Designing a minibinder against a UspA family protein

The target is a nucleotide-binding protein of the universal stress protein A (UspA) family. Its binding site consists of a strand near the C-terminus, together with neighbouring helices and loops.

Target sequence: MYSDVLMPTDGSRSANGALRHVIEIASQWDATLHVLYVVDTRLARSGPLLETLRDEGRRAVRDVEVAGTQAGLTVVTEVTEGTPHEVILDYASGHGVDMIVMGTHGRTGLDRVVIGSVAERVVRQSPVPVLTVRFREP

Starting binder, 65 residues: HPIRYRLDIWIDDDGFLIANLTSDQVPQELTFVLPPDKADPELAIEDVRLVIRPEDELDVFIYPN

Modelled complex:
């Protein structure tokens, strides 16, 4: 029943760890996959570092787009600057996103979800279901 | 080959429903979080069925708060 699935990424292994799973979910429902890279303006506000992060963002979303398109999905990519959890939540609201999927290396506790500061804020503020994907390690 | 998942469902201190999905057959642990106004175990099970294959099996465990 999902039509629009959002996968936020910062290009990290943990953020991209959900990619295969997201492609499988989106393919199962013929959903549009939205790939969003947030350039965190708390880390870089101007100059060469900001341009480097923008370039990394464009490459990261293109890599996901190639993978998703090869799997037969409609993929929408975006690179946006701002505070990560705010950008993610605004995107979800503005594009009618039905589910947010985030990769994480944190752990799920019995009384709370503790997965990282951005993911935790998204989970607690999202109006739609948030699926976190964690790969278990020994 | 069908995957057999364990689904543990509980409600946290803030009223969010947590649905944790694990299996011995795959390395991923998936966690669904439903906001308090949608914190219904049947809704959580429905969401889980949407993200696994139709042939996959679920063992559902619902915990009182």

All structures and outcomes here come from computation, and none from experiment. Each candidate carries changes to the binder and is compared with the parent sequence, the best design so far.

1. Ser23Gly changes a loop residue that makes a backbone hydrogen bond to target Arg136. Is this candidate predicted to bind more tightly or more loosely than the parent sequence? Far more loosely, with no reliable binding position. Glycine may leave the loop too flexible.

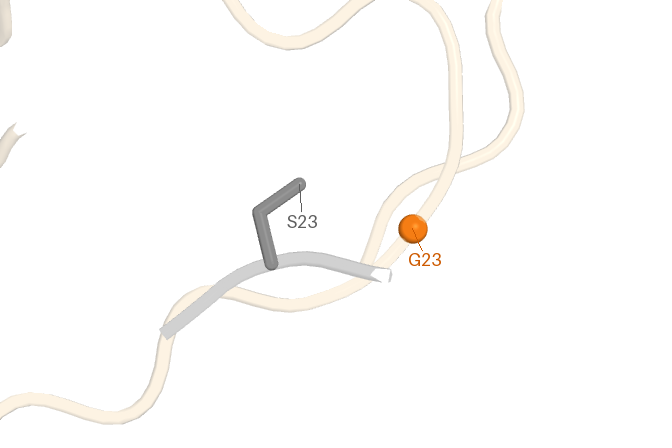
Ser23Gly on the parent's pose, with the old side chain gray and the new orange; target residues, elsewhere blue, are too distant to appear. Throughout, dashed lines are the polar contacts of just the one model drawn; the description keeps to bonds found in a majority of the models.

2. Phe16Met, Ile18Leu and Glu29Leu come together. In binder strand 2, Phe16 rests against target Arg124 and Ile18 has no lasting target contact; in strand 3, Glu29 pairs backbones and forms a salt bridge with target Arg134. Would these changes hurt the predicted grip? Yes, severely, and no dependable complex emerges. Leucine cannot keep the salt bridge, although no single change can be blamed.

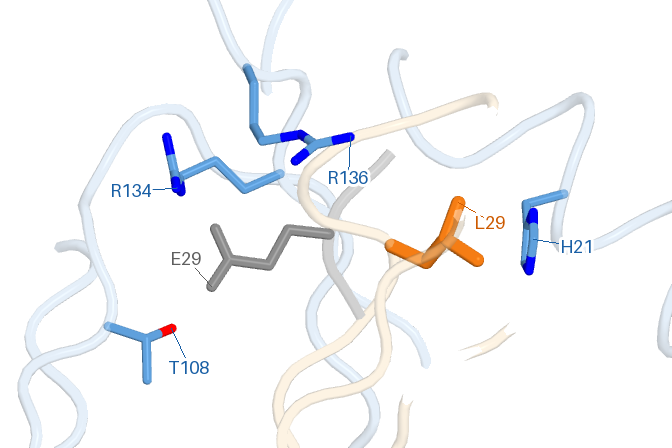
Glu29Leu on the parent's pose, with target His21, Thr108, Arg134 and Arg136.

3. Val26Asp changes a loop residue with a backbone hydrogen bond to target Arg136. Should we expect a downgrade? No, a predicted upgrade, and this becomes the parent sequence. The backbone bond stays, binder Gln28 gains a hydrogen bond to target Arg20, and binder Pro35 meets target Val128, while binder Leu50 leaves target Met1. The benefit may be indirect, through how the loop settles.

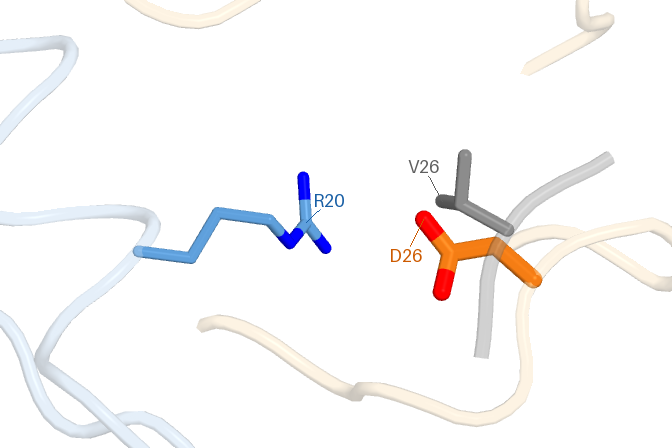
Val26Asp, with target Arg20.

4. Asp24Tyr changes a loop residue that grazes target Arg136, and Leu30Gln a strand 3 residue nestled against target His21, Leu131 and Val133. Is predicted binding tighter or looser? Much looser, and the binder cannot be placed with confidence. A polar amide probably suits this largely hydrophobic patch poorly, though either change could contribute.

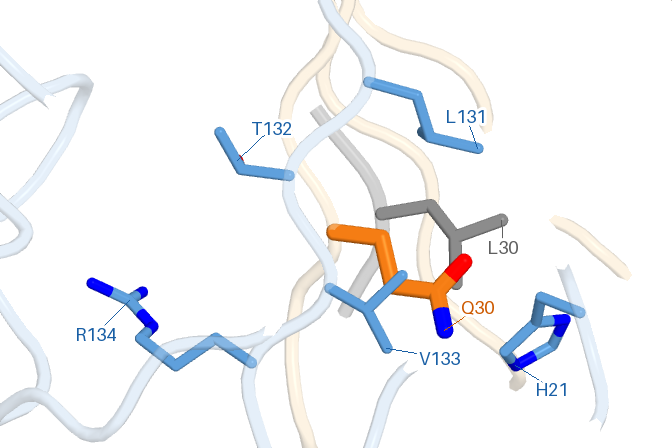
Leu30Gln on the parent's pose, with target His21, Leu131 and Val133.

5. Leu30Glu and Leu34Lys replace two strand 3 leucines, the first touching target His21, Leu131 and Val133, the second target Pro129. Would the modelled grip suffer? Yes, greatly, leaving no convincing arrangement of the two proteins. Burying charges at these contacts is probably costly.

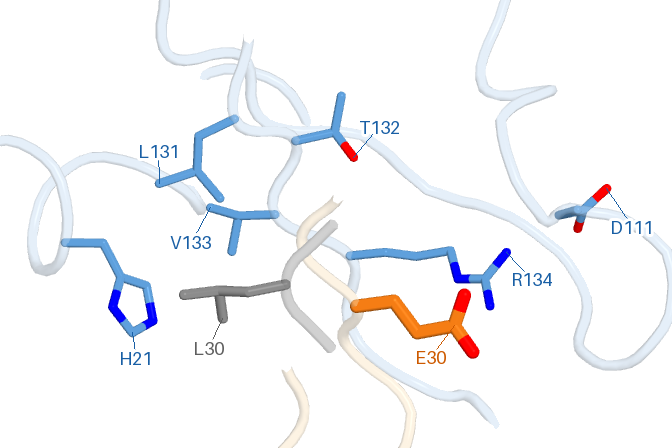
Leu30Glu on the parent's pose, with target His21, Asp111, Leu131 and Val133.

6. Leu30Asn alone replaces the leucine lying against target His21, Leu131 and Val133. Should it count as a downgrade? Yes, a large predicted one. Asparagine hydrogen-bonds to target His21 and still touches Leu131, but misses Val133, and binder Gln28 loses its bond to target Arg20. The new bond apparently cannot repay the lost hydrophobic packing.

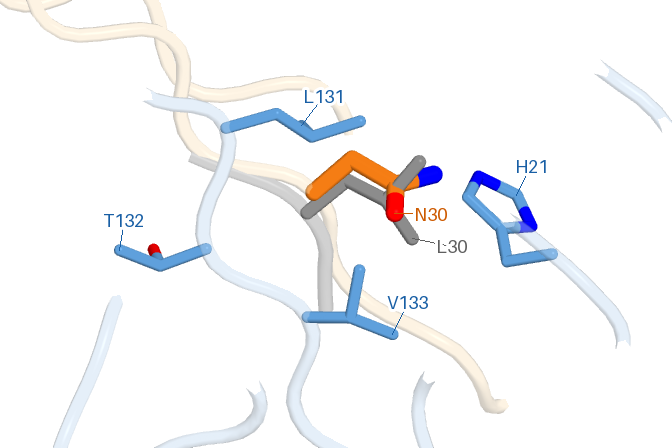
Leu30Asn, with target His21, Leu131, Thr132 and Val133.

7. Pro35Tyr replaces the loop proline just after strand 3, which sits against target Val128. Is binding expected to tighten or loosen? It loosens sharply in the prediction, with no trustworthy placement. The large ring may not fit, or the loop may need proline's rigidity.

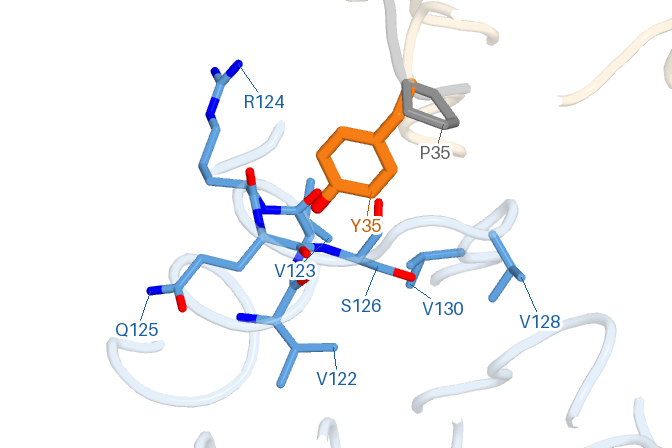
Pro35Tyr on the parent's pose, with target Val123, Ser126, Val128 and Val130.

8. Pro35Phe, Leu50Phe and Val51Phe replace that proline and two helix residues, which touch target Val128, Trp29 and Ile25, respectively. Would they weaken the grip? Yes, predicted binding falls steeply and the binder's position becomes uncertain. Three added aromatic rings may crowd the interface, but their effects cannot be separated.

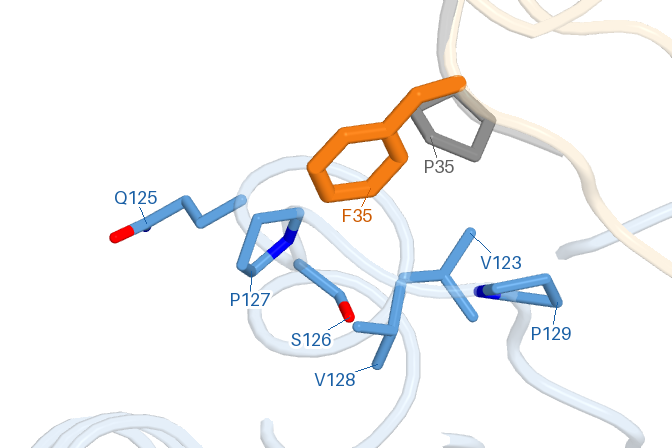
Pro35Phe on the parent's pose, with target Val123, Pro127, Val128 and Pro129.

9. Pro35Gln puts a flexible, polar residue where proline meets target Val128. Is this a step down? Yes, binding is predicted to weaken. Glutamine keeps that contact and hydrogen-bonds to the same residue's backbone, but binder Ser23 loses its bond to target Arg136. Proline's fixed shape seems worth more than the added bond.

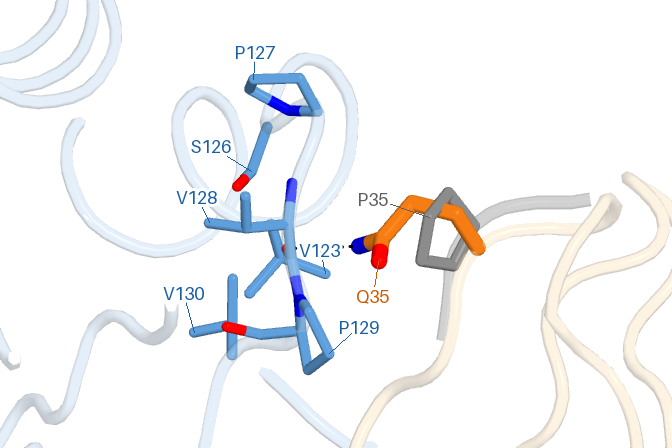
Pro35Gln, with target Val123 and Ser126 through Val130.

10. Thr31Val changes a strand 3 residue whose backbone pairs with target Thr132. Does the modelled binder hold more tightly or more loosely? Far more loosely. The pairing survives, yet binder Ser23 and Asp26 both lose their backbone bonds to target Arg136. Valine merely swaps a hydroxyl for a methyl, and the local contacts do not explain the distant losses.

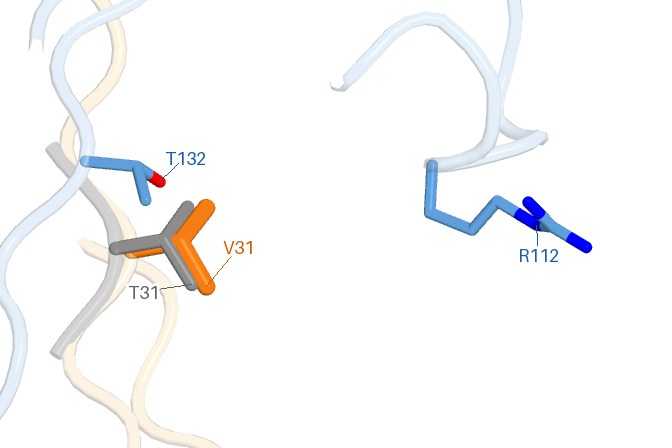
Thr31Val, with target Arg112 and Thr132.

11. Leu30Tyr puts an aromatic ring where leucine contacts target His21, Leu131 and Val133. Would it hurt the grip? No, predicted binding holds about steady, and the parent sequence stays. Tyrosine touches target His21 and Val133 and hydrogen-bonds to the histidine. Binder Asp47 gains packing against target Tyr2, while binder Gln28 loses its bond to target Arg20. Unlike asparagine, tyrosine probably supplies enough nonpolar surface.

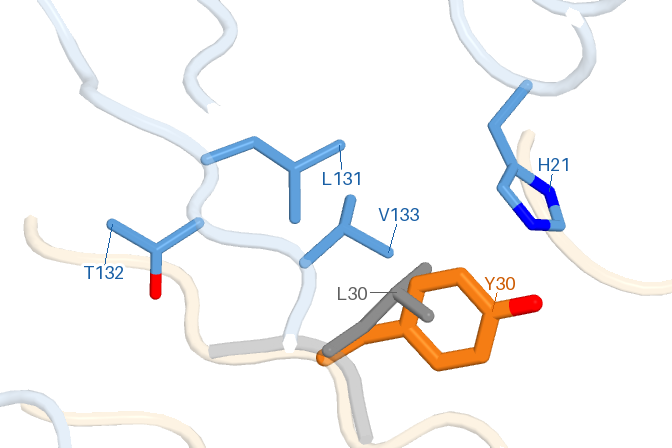
Leu30Tyr, with target His21, Leu131, Thr132 and Val133.

12. Thr31Glu adds a charge at the strand position paired with target Thr132. Should it be considered a downgrade? Yes, according to the prediction. The pairing persists, and binder Glu29 and Asp47 even gain packing against target Arg134 and Tyr2, respectively. These contacts leave the decline unexplained.

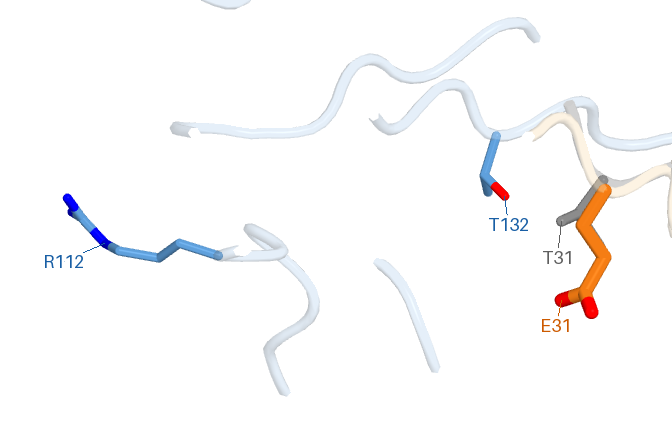
Thr31Glu, with target Arg112 and Thr132.

13. Gln28Glu, Val33Ile and Phe61Tyr come together. In binder strand 3, Gln28 hydrogen-bonds to target Arg20, His21 and the Gly17 backbone, and touches target Val133 and Phe135. Binder Val33 touches target Val123 and pairs with target Val130, while Phe61, in binder strand 4, has no lasting target contact. Is predicted binding tighter or looser? Tighter, and all three changes carry forward. Binder Glu28 forms a salt bridge with target Arg20 and keeps the His21 bond and Phe135 contact. Binder Ile33 and Tyr61 behave like their predecessors, and Asp47 gains packing against target Tyr2. The charge pair is a plausible cause, though it is not tested alone.

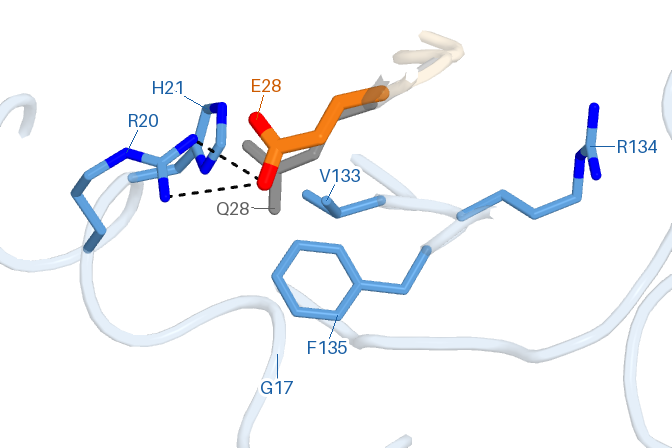
Gln28Glu, with target Gly17, Arg20, His21 and Phe135.

14. Phe16Asp replaces the strand 2 ring lying against target Arg124. Would the grip suffer? Yes, it is predicted to weaken. Aspartate only brushes target Val123, and binder Asp12 loses its salt bridge to target Arg124, although binder Ile33 gains packing against target Val130. The ring may help position the arginine, a benefit in this sequence at least.

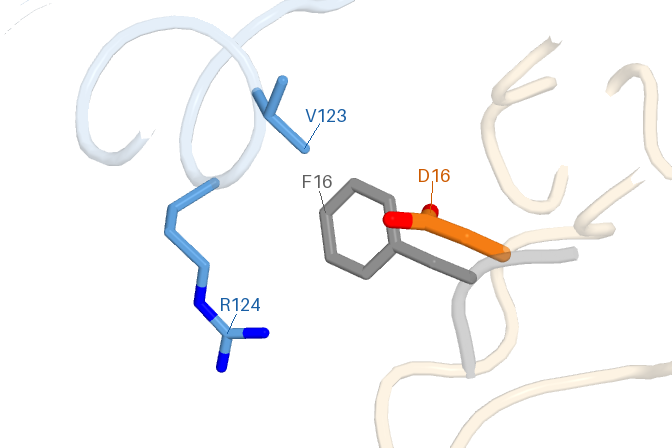
Phe16Asp, with target Val123 and Arg124.

15. Ile33Thr changes the strand residue touching target Val123 and paired with Val130, while Asp47Tyr changes a helix residue that touches and hydrogen-bonds to target Tyr2. Is this candidate a downgrade? No, a large predicted upgrade, and it becomes the parent sequence. Threonine keeps the Val123 contact and the pairing. Tyrosine keeps both interactions with target Tyr2 and also reaches target Trp29, Met99 and Pro129. Binder Pro27, Thr31 and Leu50 add contacts with target Phe135, Thr132 and Ile25, respectively. Filling a hydrophobic patch with the ring may explain the gain, but neither change is isolated.

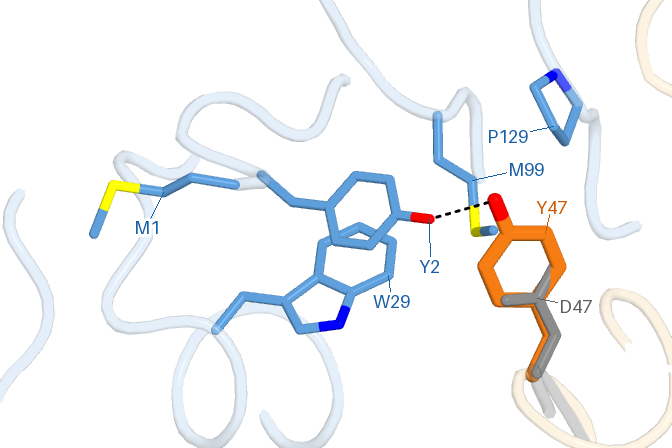
Asp47Tyr, with target Met1, Tyr2, Trp29, Met99 and Pro129.

16. Glu28Val and Glu29Tyr replace the strand residues salt-bridged to target Arg20 and Arg134, and Pro35Val replaces the proline against target Pro127, Val128 and Pro129. Should we expect tighter or looser binding? Far looser, with no credible complex predicted. Losing both charge pairs along with the rigid proline probably removes too much support.

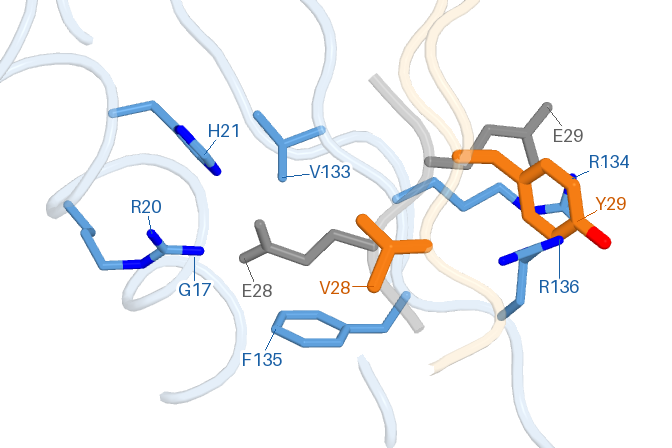
Glu28Val and Glu29Tyr on the parent's pose, with target Arg20, His21, Arg134, Phe135 and Arg136.

17. Thr31Tyr, Leu34Trp and Pro35Val change residues in and just after strand 3 that contact target Thr132, Pro129 and the Pro127 to Pro129 loop, respectively. Would they hurt the predicted grip? Yes, greatly. Tyrosine adds a hydrogen bond and packing with target Arg134, and tryptophan still meets target Pro129, but valine only skims target Val123, Arg124 and Ser126. Despite some gains elsewhere, binder Asp12 loses its salt bridge, and Pro27 and Lys38 lose packing. The added bulk and missing proline may together disturb the fit.

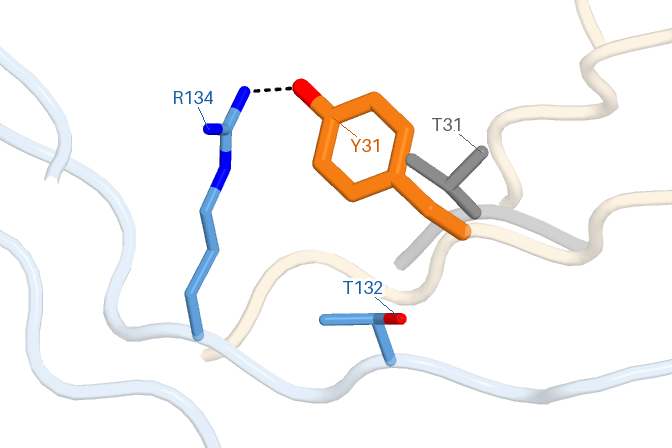
Thr31Tyr, with target Thr132 and Arg134.

18. Phe16Asp removes the ring against target Arg124, and Thr31Gln changes the residue paired with target Thr132. Is the combination a downgrade? No, it is predicted to be essentially a lateral move, and the parent sequence stays. Glutamine keeps the backbone bonds, aspartate grazes target Val123, and binder Asp12 again loses its salt bridge. Glutamine may compensate, or this parent sequence may better tolerate losing the ring.

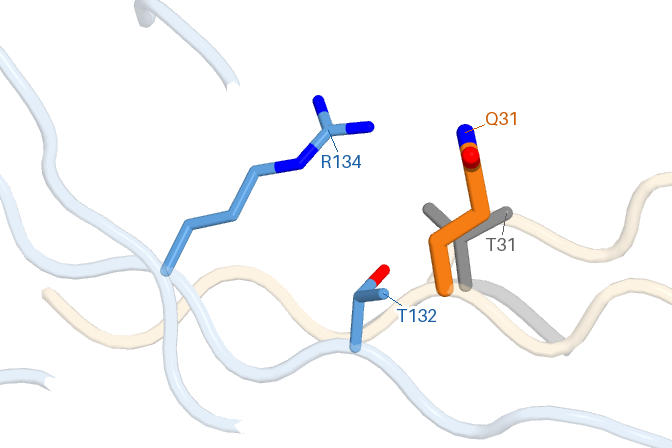
Thr31Gln, with target Thr132 and Arg134.

The best design is candidate 15, which differs from the start by Val26Asp, Gln28Glu, Val33Thr, Asp47Tyr and Phe61Tyr. It is predicted to bind far better than the starting binder, with a confidently modelled interface.

Final sequence: HPIRYRLDIWIDDDGFLIANLTSDQDPEELTFTLPPDKADPELAIEYVRLVIRPEDELDVYIYPN

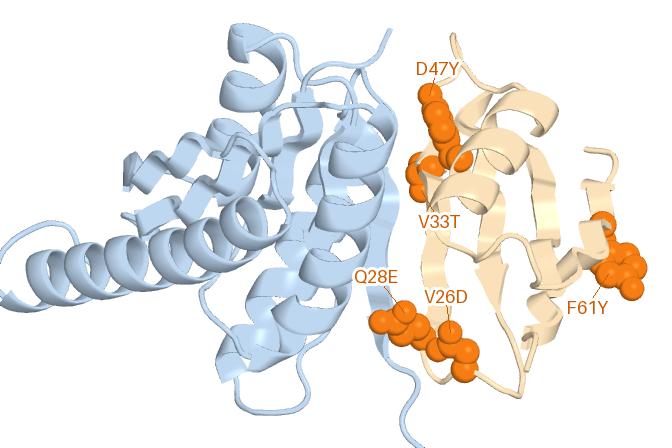
The final complex, with the target pale blue, the binder pale orange and side chains that differ from the start as orange spheres.

The predictions favor a binder strand whose backbone at positions 29, 31 and 33 pairs with target Arg134, Thr132 and Val130. Along it, binder position 30 needs a sizeable, largely nonpolar side chain, either leucine or tyrosine. Threonine suits position 31 better than valine or glutamate, and proline is preferred at 35. In the preceding loop, serine at 23 and aspartate at 26 are favored.

Around this strand, the favored design matches target arginines with acidic residues: binder Glu28 with Arg20, Glu29 with Arg134, and Asp12 and Asp14 with Arg124, which binder Phe16 also touches. On the binder helix, Tyr47 covers target Tyr2, Trp29, Met99 and Pro129, while Leu50 and Val51 meet target Ile25. Binder Glu28 and Tyr47 both arrive with other changes, so their individual value is inferred.

The predictions argue against glycine at binder position 23, small polar or charged residues at 30, replacing Pro35, and adding several bulky rings at once. A new hydrogen bond is no assurance of better predicted binding when it costs hydrophobic packing or loop rigidity.